The target is a hydrogenase maturation protease from Pseudomonadota. The site of interest is a mostly helical patch of its surface, bordered by a loop and a strand.

Target sequence: MRARPTPVAPLLVFGWGNLSRGDDALGPLLIERLRVLAAPGLSVDYLDDYQLQIEHALDLVGRQRVLFVDASLSCLAPFEVTKLRAAPDSSFTSHALSPPALLQVFCNLRSEAPPPCTLLAIRGERFELGAPPSAAALAHLAAALAWAADWLAAPVAEPKPCSSNGVDSPQASATMRMATPLSTALPDSGSRT

We start from this 63-residue minibinder: SSEKKLKELIKELKKNPDSVEAIMALLRYLFELVISNDFDEDFIRLIREARRKLRDSYEKLKR

Folding the sequences together gives this model.
């Protein structure tokens, strides 16, 4: 039986968008609102970013389910919910990465199925730089927030006890973790230059 | 080879660890490896660390 590393929360909510471009703020705003509403016993990680990045495939490891949140010009108001599947996309090189492409990166890295992933697309109307979110988008956000709260409240499966035959030596695996190779490859950019 | 290129990029970054240009050059090369599906989890973790260092460098400039 291996000693467990620090566990990640079984739930992940990831919202992205540009806070300075009107209704493109809907993803990060949903995250902000959910953090304020968080129940003390709820085990969830909340992440936000300007856009979805390829390294966020690492954030999917160990999750029981994941909710992605984004603004959409094309979904029906107030929001749409879809189940995500991994799909290759070689066009993600220098710009926005889609959730299906991120799931494909996960599959390639882990050689395992990704956790169940859901996209909550919130209908946005205006995306002008410097504009605040529109009144319509804020109404859509409120509806999406209620839906997301229900998604968070759905039961989380308890981890199975590790009671099967544990003849392997977990300590050898721990030494392979050796946080040294990657952290020593990049110089520290700290203030002591 | 990819190993030689990676070593050169790290060498340039060691000359100036806070250089946004050097960090971006490393990130571009790592993305080329991802596109070719010639990558592993260590490469993705390196991308995460490089992006974190880039954000830290921008935070210092704001101060």
């Amino acid at each position: 039986m291996r000693a467990r590393p620090t566990p990640v929360a079984p739930l992940l909510v990831f919202g992205w968008g540009n806070l300075s471009r009107g209704d493109d703020a809907l993803g990060p705003l949903l995250i902000e609102r959910l953090r304020v509403l968080a129940a003390p016993g709820l085990s969830v990680d909340y992440l936000d970013d300007y856009q979805l990045q390829i390294e966020h495939a690492l954030d999917l490891v160990g999750r029981q389910r994941v909710l992605f949140v984004d603004a959409s010009l094309s979904c029906l108001a107030p929001f749409e919910v879809t189940k995500l599947r991994a799909a290759p996309d070689s066009s993600f090189t220098s710009h926005a990465l889609s959730p299906p492409a991120l799931l494909q990166v996960f599959c390639n890295l882990r050689s395992e199925a990704p956790p169940p992933c859901t996209l909550l697309a919130i209908r946005g109307e205006r995306f002008e730089l410097g504009a605040p979110p529109s009144a319509a988008a804020l109404a859509h956000l409120a509806a999406a927030l209620a839906w997301a709260a229900d998604w968070l409240a759905a039961p989380v499966a308890e981890p199975k006890p590790c009671s099967s035959n544990g003849v392997d030596s977990p300590q050898a695996s721990a030494t392979m973790r050796m946080a040294t190779p990657l952290s020593t490859a990049l110089p520290d950019s700290g203030s002591r230059t | 080879s990819s190993e030689k290129k990676l070593k050169e990029l790290i060498k340039e970054l060691k000359k100036n660890p806070d250089s946004v240009e050097a960090i971006m050059a490393l990130l571009r090369y790592l993305f080329e490896l991802v596109i070719s599906n010639d990558f592993d989890e260590d490469f993705i973790r390196l991308i995460r660390e490089a992006r974190r260092k880039l954000r830290d460098s921008y935070e210092k400039l704001k101060r």

Every structure and every effect on binding described here comes from computation, with nothing measured. Each mutant is made from the working design, meaning the best so far.

## Arg48 and Asp56

The starting design has no reliable pose, so we have no contacts to consult. What, is the predicted effect on binding of changing Arg48 to Lys and Asp56 to Gln, both in its third helix?

Negative. This mutant also lacks a dependable pose, so contacts cannot tell us why. We keep the starting design.

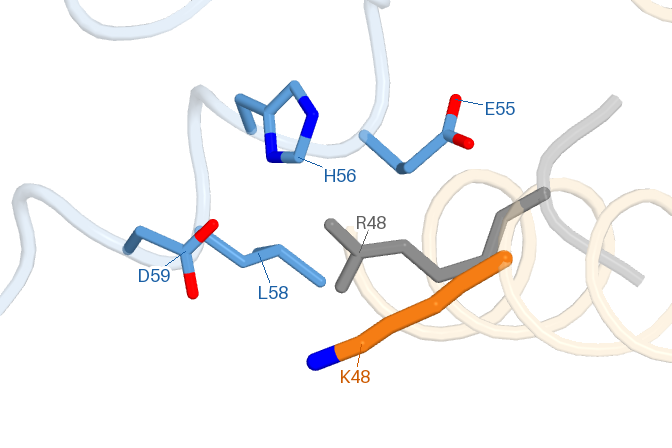
Arg48 to Lys near target Glu55 and Asp59, with the old side chain gray, the new one orange and target residues blue. Each close-up shows one of several predicted models, with close polar atoms joined by dashes; the text goes by what most predictions agree on, which may be fewer bonds.

## Phe31 and Lys62

Still without contacts to go on, would you call Phe31 to Gln in the binder's helix 2, with Lys62 to Ala in helix 3, an upgrade?

Yes, a predicted upgrade, and we keep both. A pose emerges with Gln31 against target Ile54, while Ala62 makes no lasting contact. The slimmer, polar glutamine may fit better than a ring, though neither replacement is tested alone.

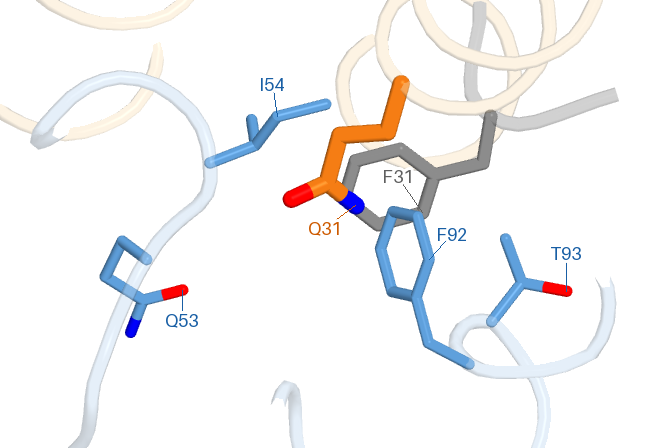
Phe31 to Gln, with target Gln53, Ile54, Phe92 and Thr93.

## Ile47 and Ala50

In helix 3, Ile47 rests against target Ile54 and Glu55, and Ala50 grazes target Leu186. How would you rate Ile47 to Tyr with Ala50 to Ile?

Very harmful, the prediction says, so we drop them. The binder can no longer be placed reliably. Perhaps tyrosine is too large for the space that isoleucine fills, although Ile50 may share the blame.

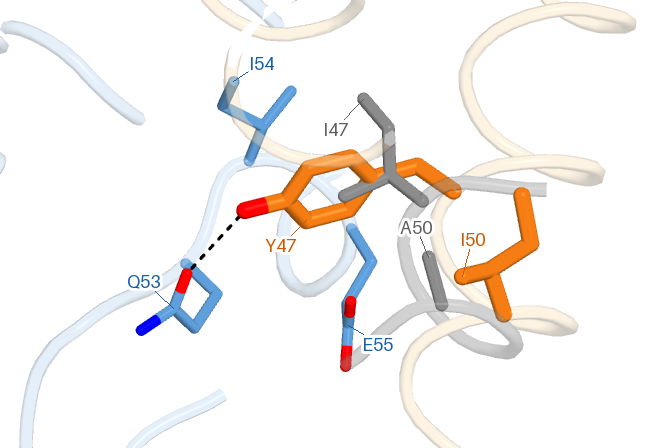
Ile47 to Tyr and Ala50 to Ile, with target Gln53, Ile54 and Glu55.

## Ile23 and Leu61

Neither Ile23 in helix 2 nor Leu61 in helix 3 touches the target consistently. May I ask whether Ile23 to Met with Leu61 to Ala is favourable for binding?

Yes, favourable as modelled, and both join the working design. The pose shifts and Met23 brushes target Leu186, which hardly explains the gain.

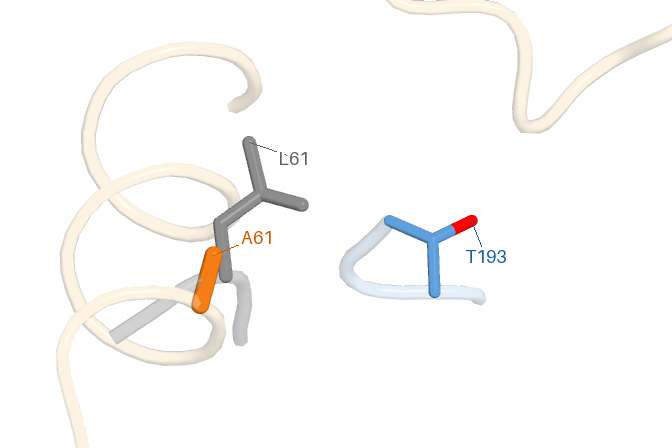
Leu61 to Ala, with target Thr193.

## Arg55

The binder's Arg55, in helix 3, forms a salt bridge with target Asp49. What does Arg55 to Tyr do for predicted binding?

The effect is negative, so arginine stays. Tyrosine hydrogen-bonds to target Asp49 but cannot pair with its charge, a likely cost. The pose also shifts: binder Asn37 gains a hydrogen bond to target Asn108, while contacts with target Phe92, Leu182 and Pro187 are lost.

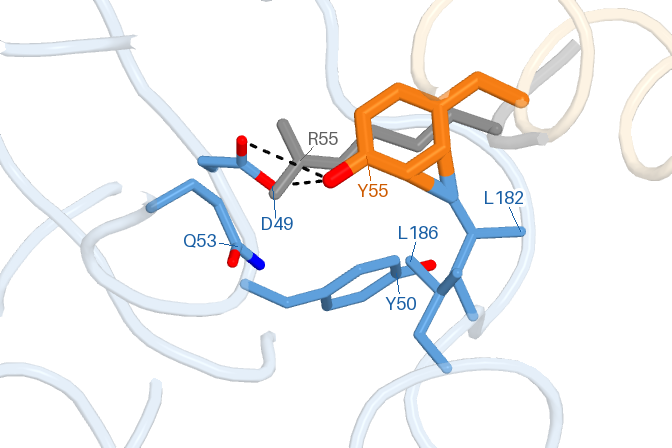
Arg55 to Tyr near target Asp49 and Gln53, with the old binder laid onto the new pose.

## Ile35 and Arg55

Ile35, in helix 2, lies against target Phe92. Is Ile35 to Met an upgrade when combined with Arg55 to Tyr at that same salt bridge?

No, it is computed to be a sideways move, and we keep neither. In a different pose, Met35 meets target Ser94, and Tyr55 leans on target Asp49 and hydrogen-bonds to it. Since tyrosine alone is a setback, methionine seems to compensate.

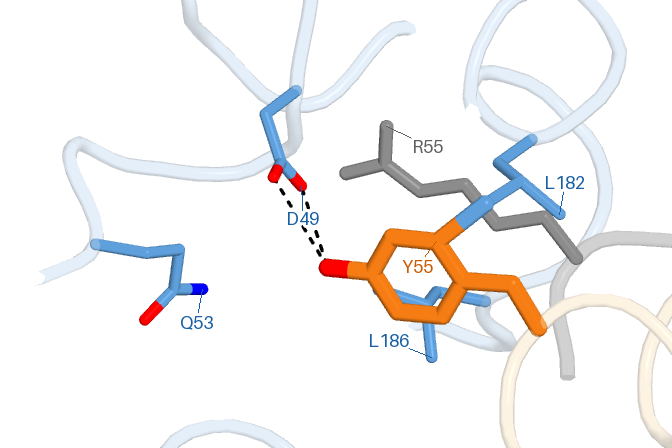
Arg55 to Tyr near target Asp49 and Gln53, with the old binder superimposed on this mutant's pose.

## Met23 and Arg51

Met23 only brushes target Leu186. Arg51, in helix 3, lies along target Gln53 and Glu55, hydrogen-bonding to the first and forming a salt bridge with the second. How do you rate Met23 to Gln with Arg51 to Leu?

Severely harmful to modelled binding, and both are discarded. No trustworthy pose remains. Leucine offers neither charge nor side-chain hydrogen bonds, making it the likelier cause.

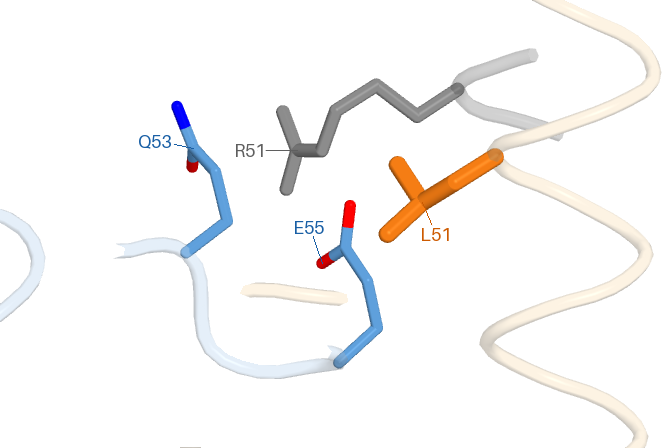
Arg51 to Leu beside target Gln53 and Glu55, with the mutant laid onto the earlier pose.

## Val20

Val20, in helix 2, has no stable contact with the target. Could you tell me whether Val20 to Glu is a favourable change?

No, it is predicted to be unfavourable, and we set it aside. Glu20 makes no stable contact either, but the binder shifts and loses packing against target Leu182, Leu186 and Pro187. The effect appears to be indirect.

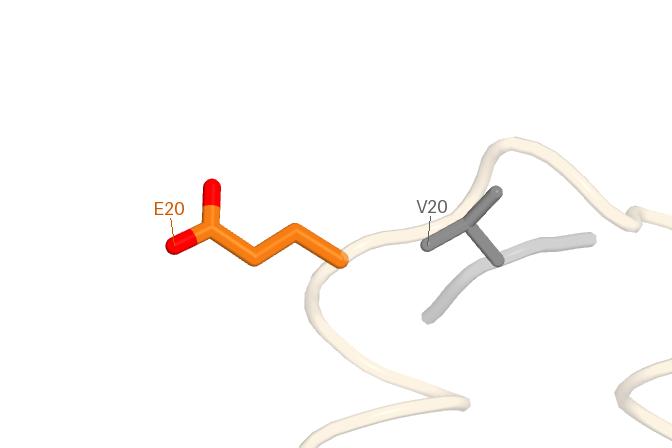
Val20 to Glu, with the old binder laid onto the new pose and no target residue close enough to draw.

## Arg48 and Arg51

Arg48 now lies against target Glu55 and Leu58, hydrogen-bonds to the backbone of that Glu55 and forms a salt bridge with target Asp59. Arg51 holds target Gln53 and Glu55. What is the effect of Arg48 to Lys with Arg51 to Lys?

Strongly negative in the prediction, so the arginines stay. The pose becomes uncertain even though the charges are preserved. Lysine probably lacks the reach and the flat, hydrogen-bonding tip needed at one or both positions.

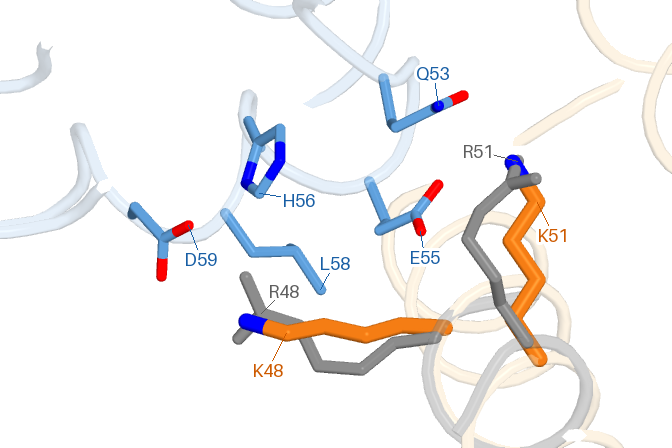
Arg48 to Lys and Arg51 to Lys, laid onto the earlier pose near target Gln53, Glu55 and Asp59.

## Leu46 and Arg51

Leu46, in helix 3, sits against target Leu186. Is Leu46 to Lys an upgrade when paired with Arg51 to His, at the contact with target Gln53 and Glu55?

No, it is a large predicted downgrade, which we reject. There is no reliable pose. Histidine is short and mostly uncharged, probably a poor substitute for arginine, and lysine puts charge into a hydrophobic contact. Either could matter.

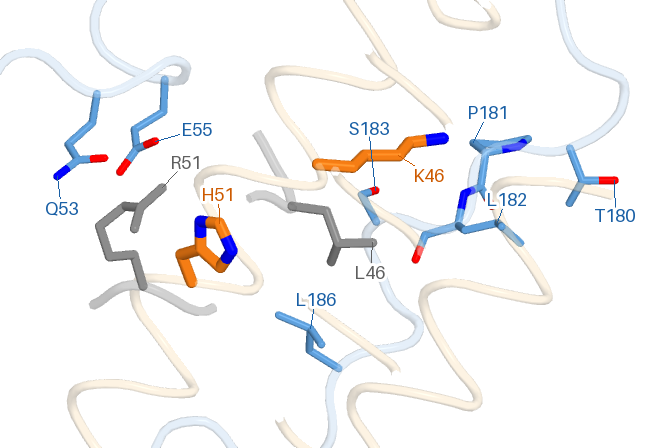
Leu46 to Lys and Arg51 to His, laid onto the earlier pose near target Gln53, Glu55 and Leu186.

## Arg55 and Ser57

Arg55 pairs with target Asp49, while Ser57, further along helix 3, skims target Arg192. What rating would you give Arg55 to His with Ser57 to His?

Harmful, by the computation, and the working design stands. The pose shifts and neither histidine keeps hold of the target. As with tyrosine, losing the salt bridge is a plausible cost.

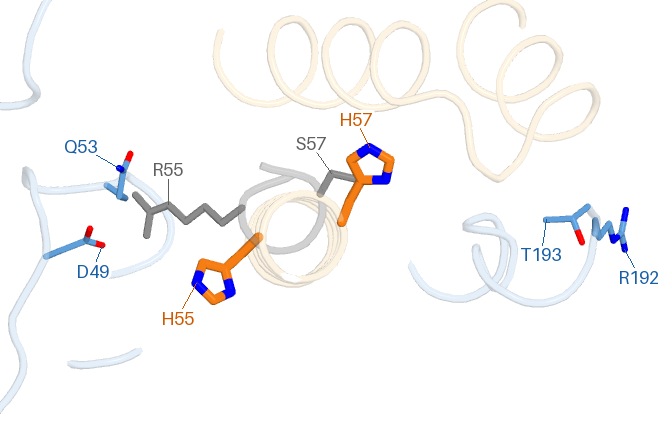
Arg55 to His and Ser57 to His, with target Asp49 and Arg192.

## Lys14 and Phe39

Lys14, in helix 1, just reaches target Ala185, and Phe39, in a loop, presses on target Leu109. Might I ask whether Lys14 to Tyr with Phe39 to Met is favourable?

No, unfavourable as modelled, so neither is kept. In a shifted pose, Tyr14 has no lasting contact and Met39 only grazes target Leu109. The broad aromatic ring may cover that leucine better than a flexible chain does.

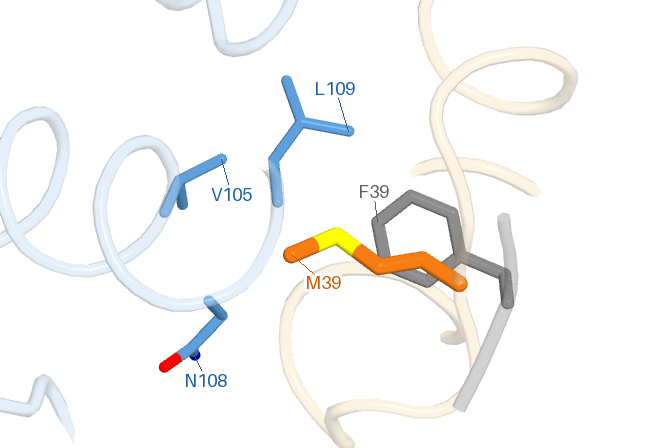
Phe39 to Met near target Val105, Asn108 and Leu109, with the old binder laid onto the new pose.

## Ala50

Back in helix 3, Ala50 lightly touches target Leu186. Which word describes the effect of Ala50 to Tyr on predicted binding?

Positive, and tyrosine enters the working design. It brushes target Leu186 and Pro187, while binder Glu49 loses its packing on the former and binder Lys53 its hydrogen bond to the latter's backbone. These contacts do not readily explain the gain.

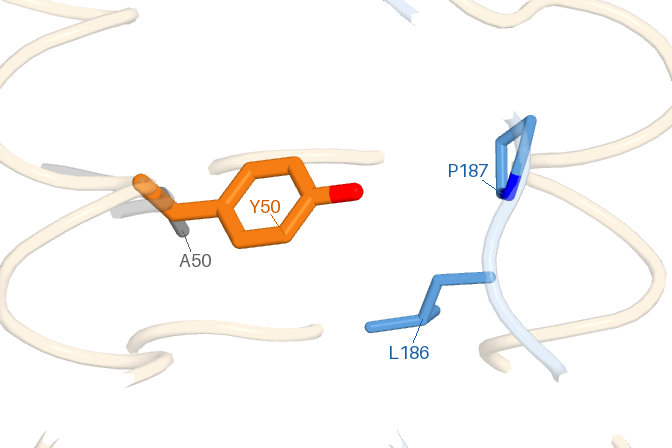
Ala50 to Tyr, with target Leu186 and Pro187.

## Val20 and Asp38

Val20 still has no steady partner, and Asp38, in the binder's loop, skims target Thr175 and Met176. Is Val20 to Glu with Asp38 to Asn an upgrade?

Yes, a computed upgrade, and both go forward. Asn38 settles against target Met176 and hydrogen-bonds to its backbone, Glu20 remains unengaged, and Ile47 loses touch with target Ile54. Asparagine, which can donate a hydrogen bond where aspartate cannot, is the likelier contributor, since Glu20 alone sets an earlier design back.

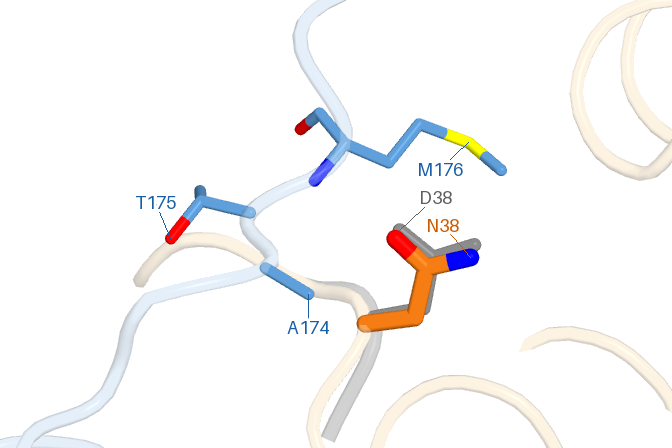
Asp38 to Asn, with target Ala174, Thr175 and Met176.

## Arg45 and Tyr58

In helix 3, Arg45 grazes target Leu58, and the binder's own Tyr58 has no consistent contact. How would you judge Arg45 to Lys with Tyr58 to Met?

Harmful, the prediction suggests, so we pass on this pair. Lys45 keeps the light touch, Met58 finds no steady partner, and Ile47 regains target Ile54. The contacts leave the decline unexplained.

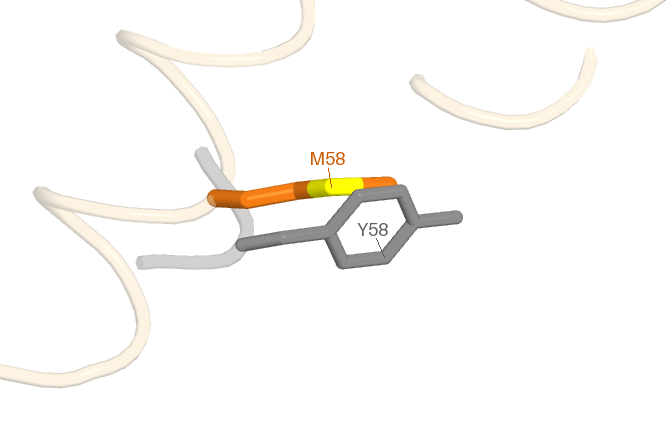
Tyr58 to Met, with no target residue near enough to draw.

## Glu41 and Glu59

Also in helix 3, Glu41 rests on target Leu109, while Glu59 makes no stable contact. Would you mind saying whether Glu41 to Arg with Glu59 to Gln is favourable?

No, it is computed to be unfavourable, and both glutamates stay. Arg41 scarcely reaches target Leu109, and Gln59 remains unengaged. The shifted pose restores Ile47 to target Ile54 but gives up packing on target Met176 and Met178. Reversing the charge at position 41 may unsettle this edge of the interface.

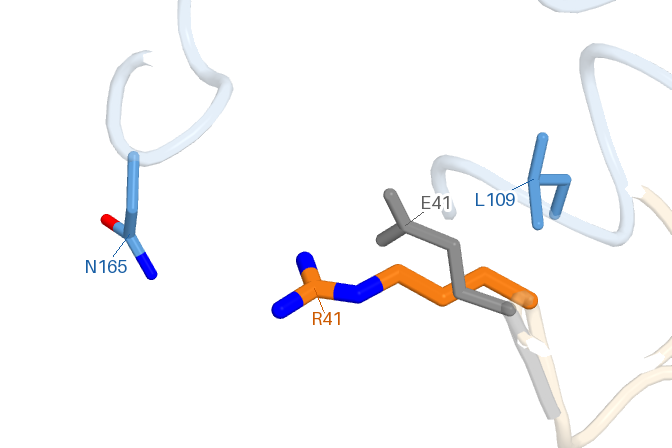
Glu41 to Arg near target Leu109 and Asn165, with the old binder laid onto the new pose.

## Ile44 and Arg45

Ile44, in helix 3, nestles against target Glu55, Leu58 and Leu109, and Arg45 brushes target Leu58. What, is the effect of Ile44 to Leu with Arg45 to Lys?

Positive for predicted binding, and we keep both. Leu44 now meets target Leu58, Val105 and Leu109, while Lys45 retains the light contact. As the pose shifts, Phe39 gains target Val105 and Ile47 regains target Ile54, at the expense of packing on target Met176 and Met178. Leucine's different branching may suit this hydrophobic patch, though it is never tested alone.

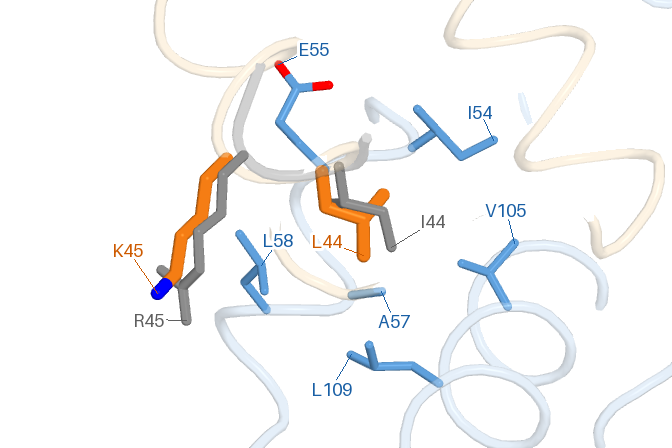
Ile44 to Leu and Arg45 to Lys, with target Glu55, Leu58, Val105 and Leu109.

## What the target wants

This last mutant is the best overall, with a confidently modelled interface and far better predicted binding than the start.

Its sequence is: SSEKKLKELIKELKKNPDSEEAMMALLRYLQELVISNNFDEDFLKLIREYRRKLRDSYEKAAR

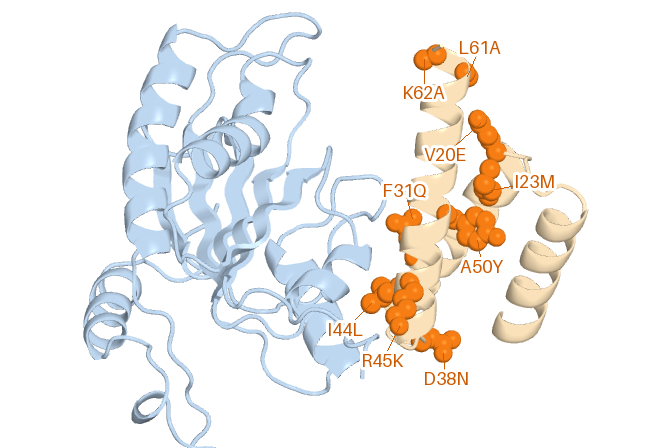
The final complex, with the target pale blue, the binder pale orange and side chains that differ from the start as orange spheres.

The predictions favour arginines at binder positions 48, 51 and 55, facing target Asp59, Glu55 and Asp49 respectively. Beside them, they favour hydrophobic side chains: Leu44 and an aromatic Phe39 over target Val105 and Leu109, and Val34, Ile35 and Ile47 around target Ile54. Polar residues complete the packing, with Gln31 on target Ile54, Asn37 on target Asn108, and Glu41 on target Leu58 and Leu109.

What should we avoid? The predictions argue against giving up those arginines, even for lysine, and every mutant lacking Arg51 fares far worse. They also discourage a bulky ring at binder position 47, methionine at 39, and positive charge at 41 or 46. Apart from the case of Arg55, these warnings rest on paired replacements, so the part played by each position remains an inference.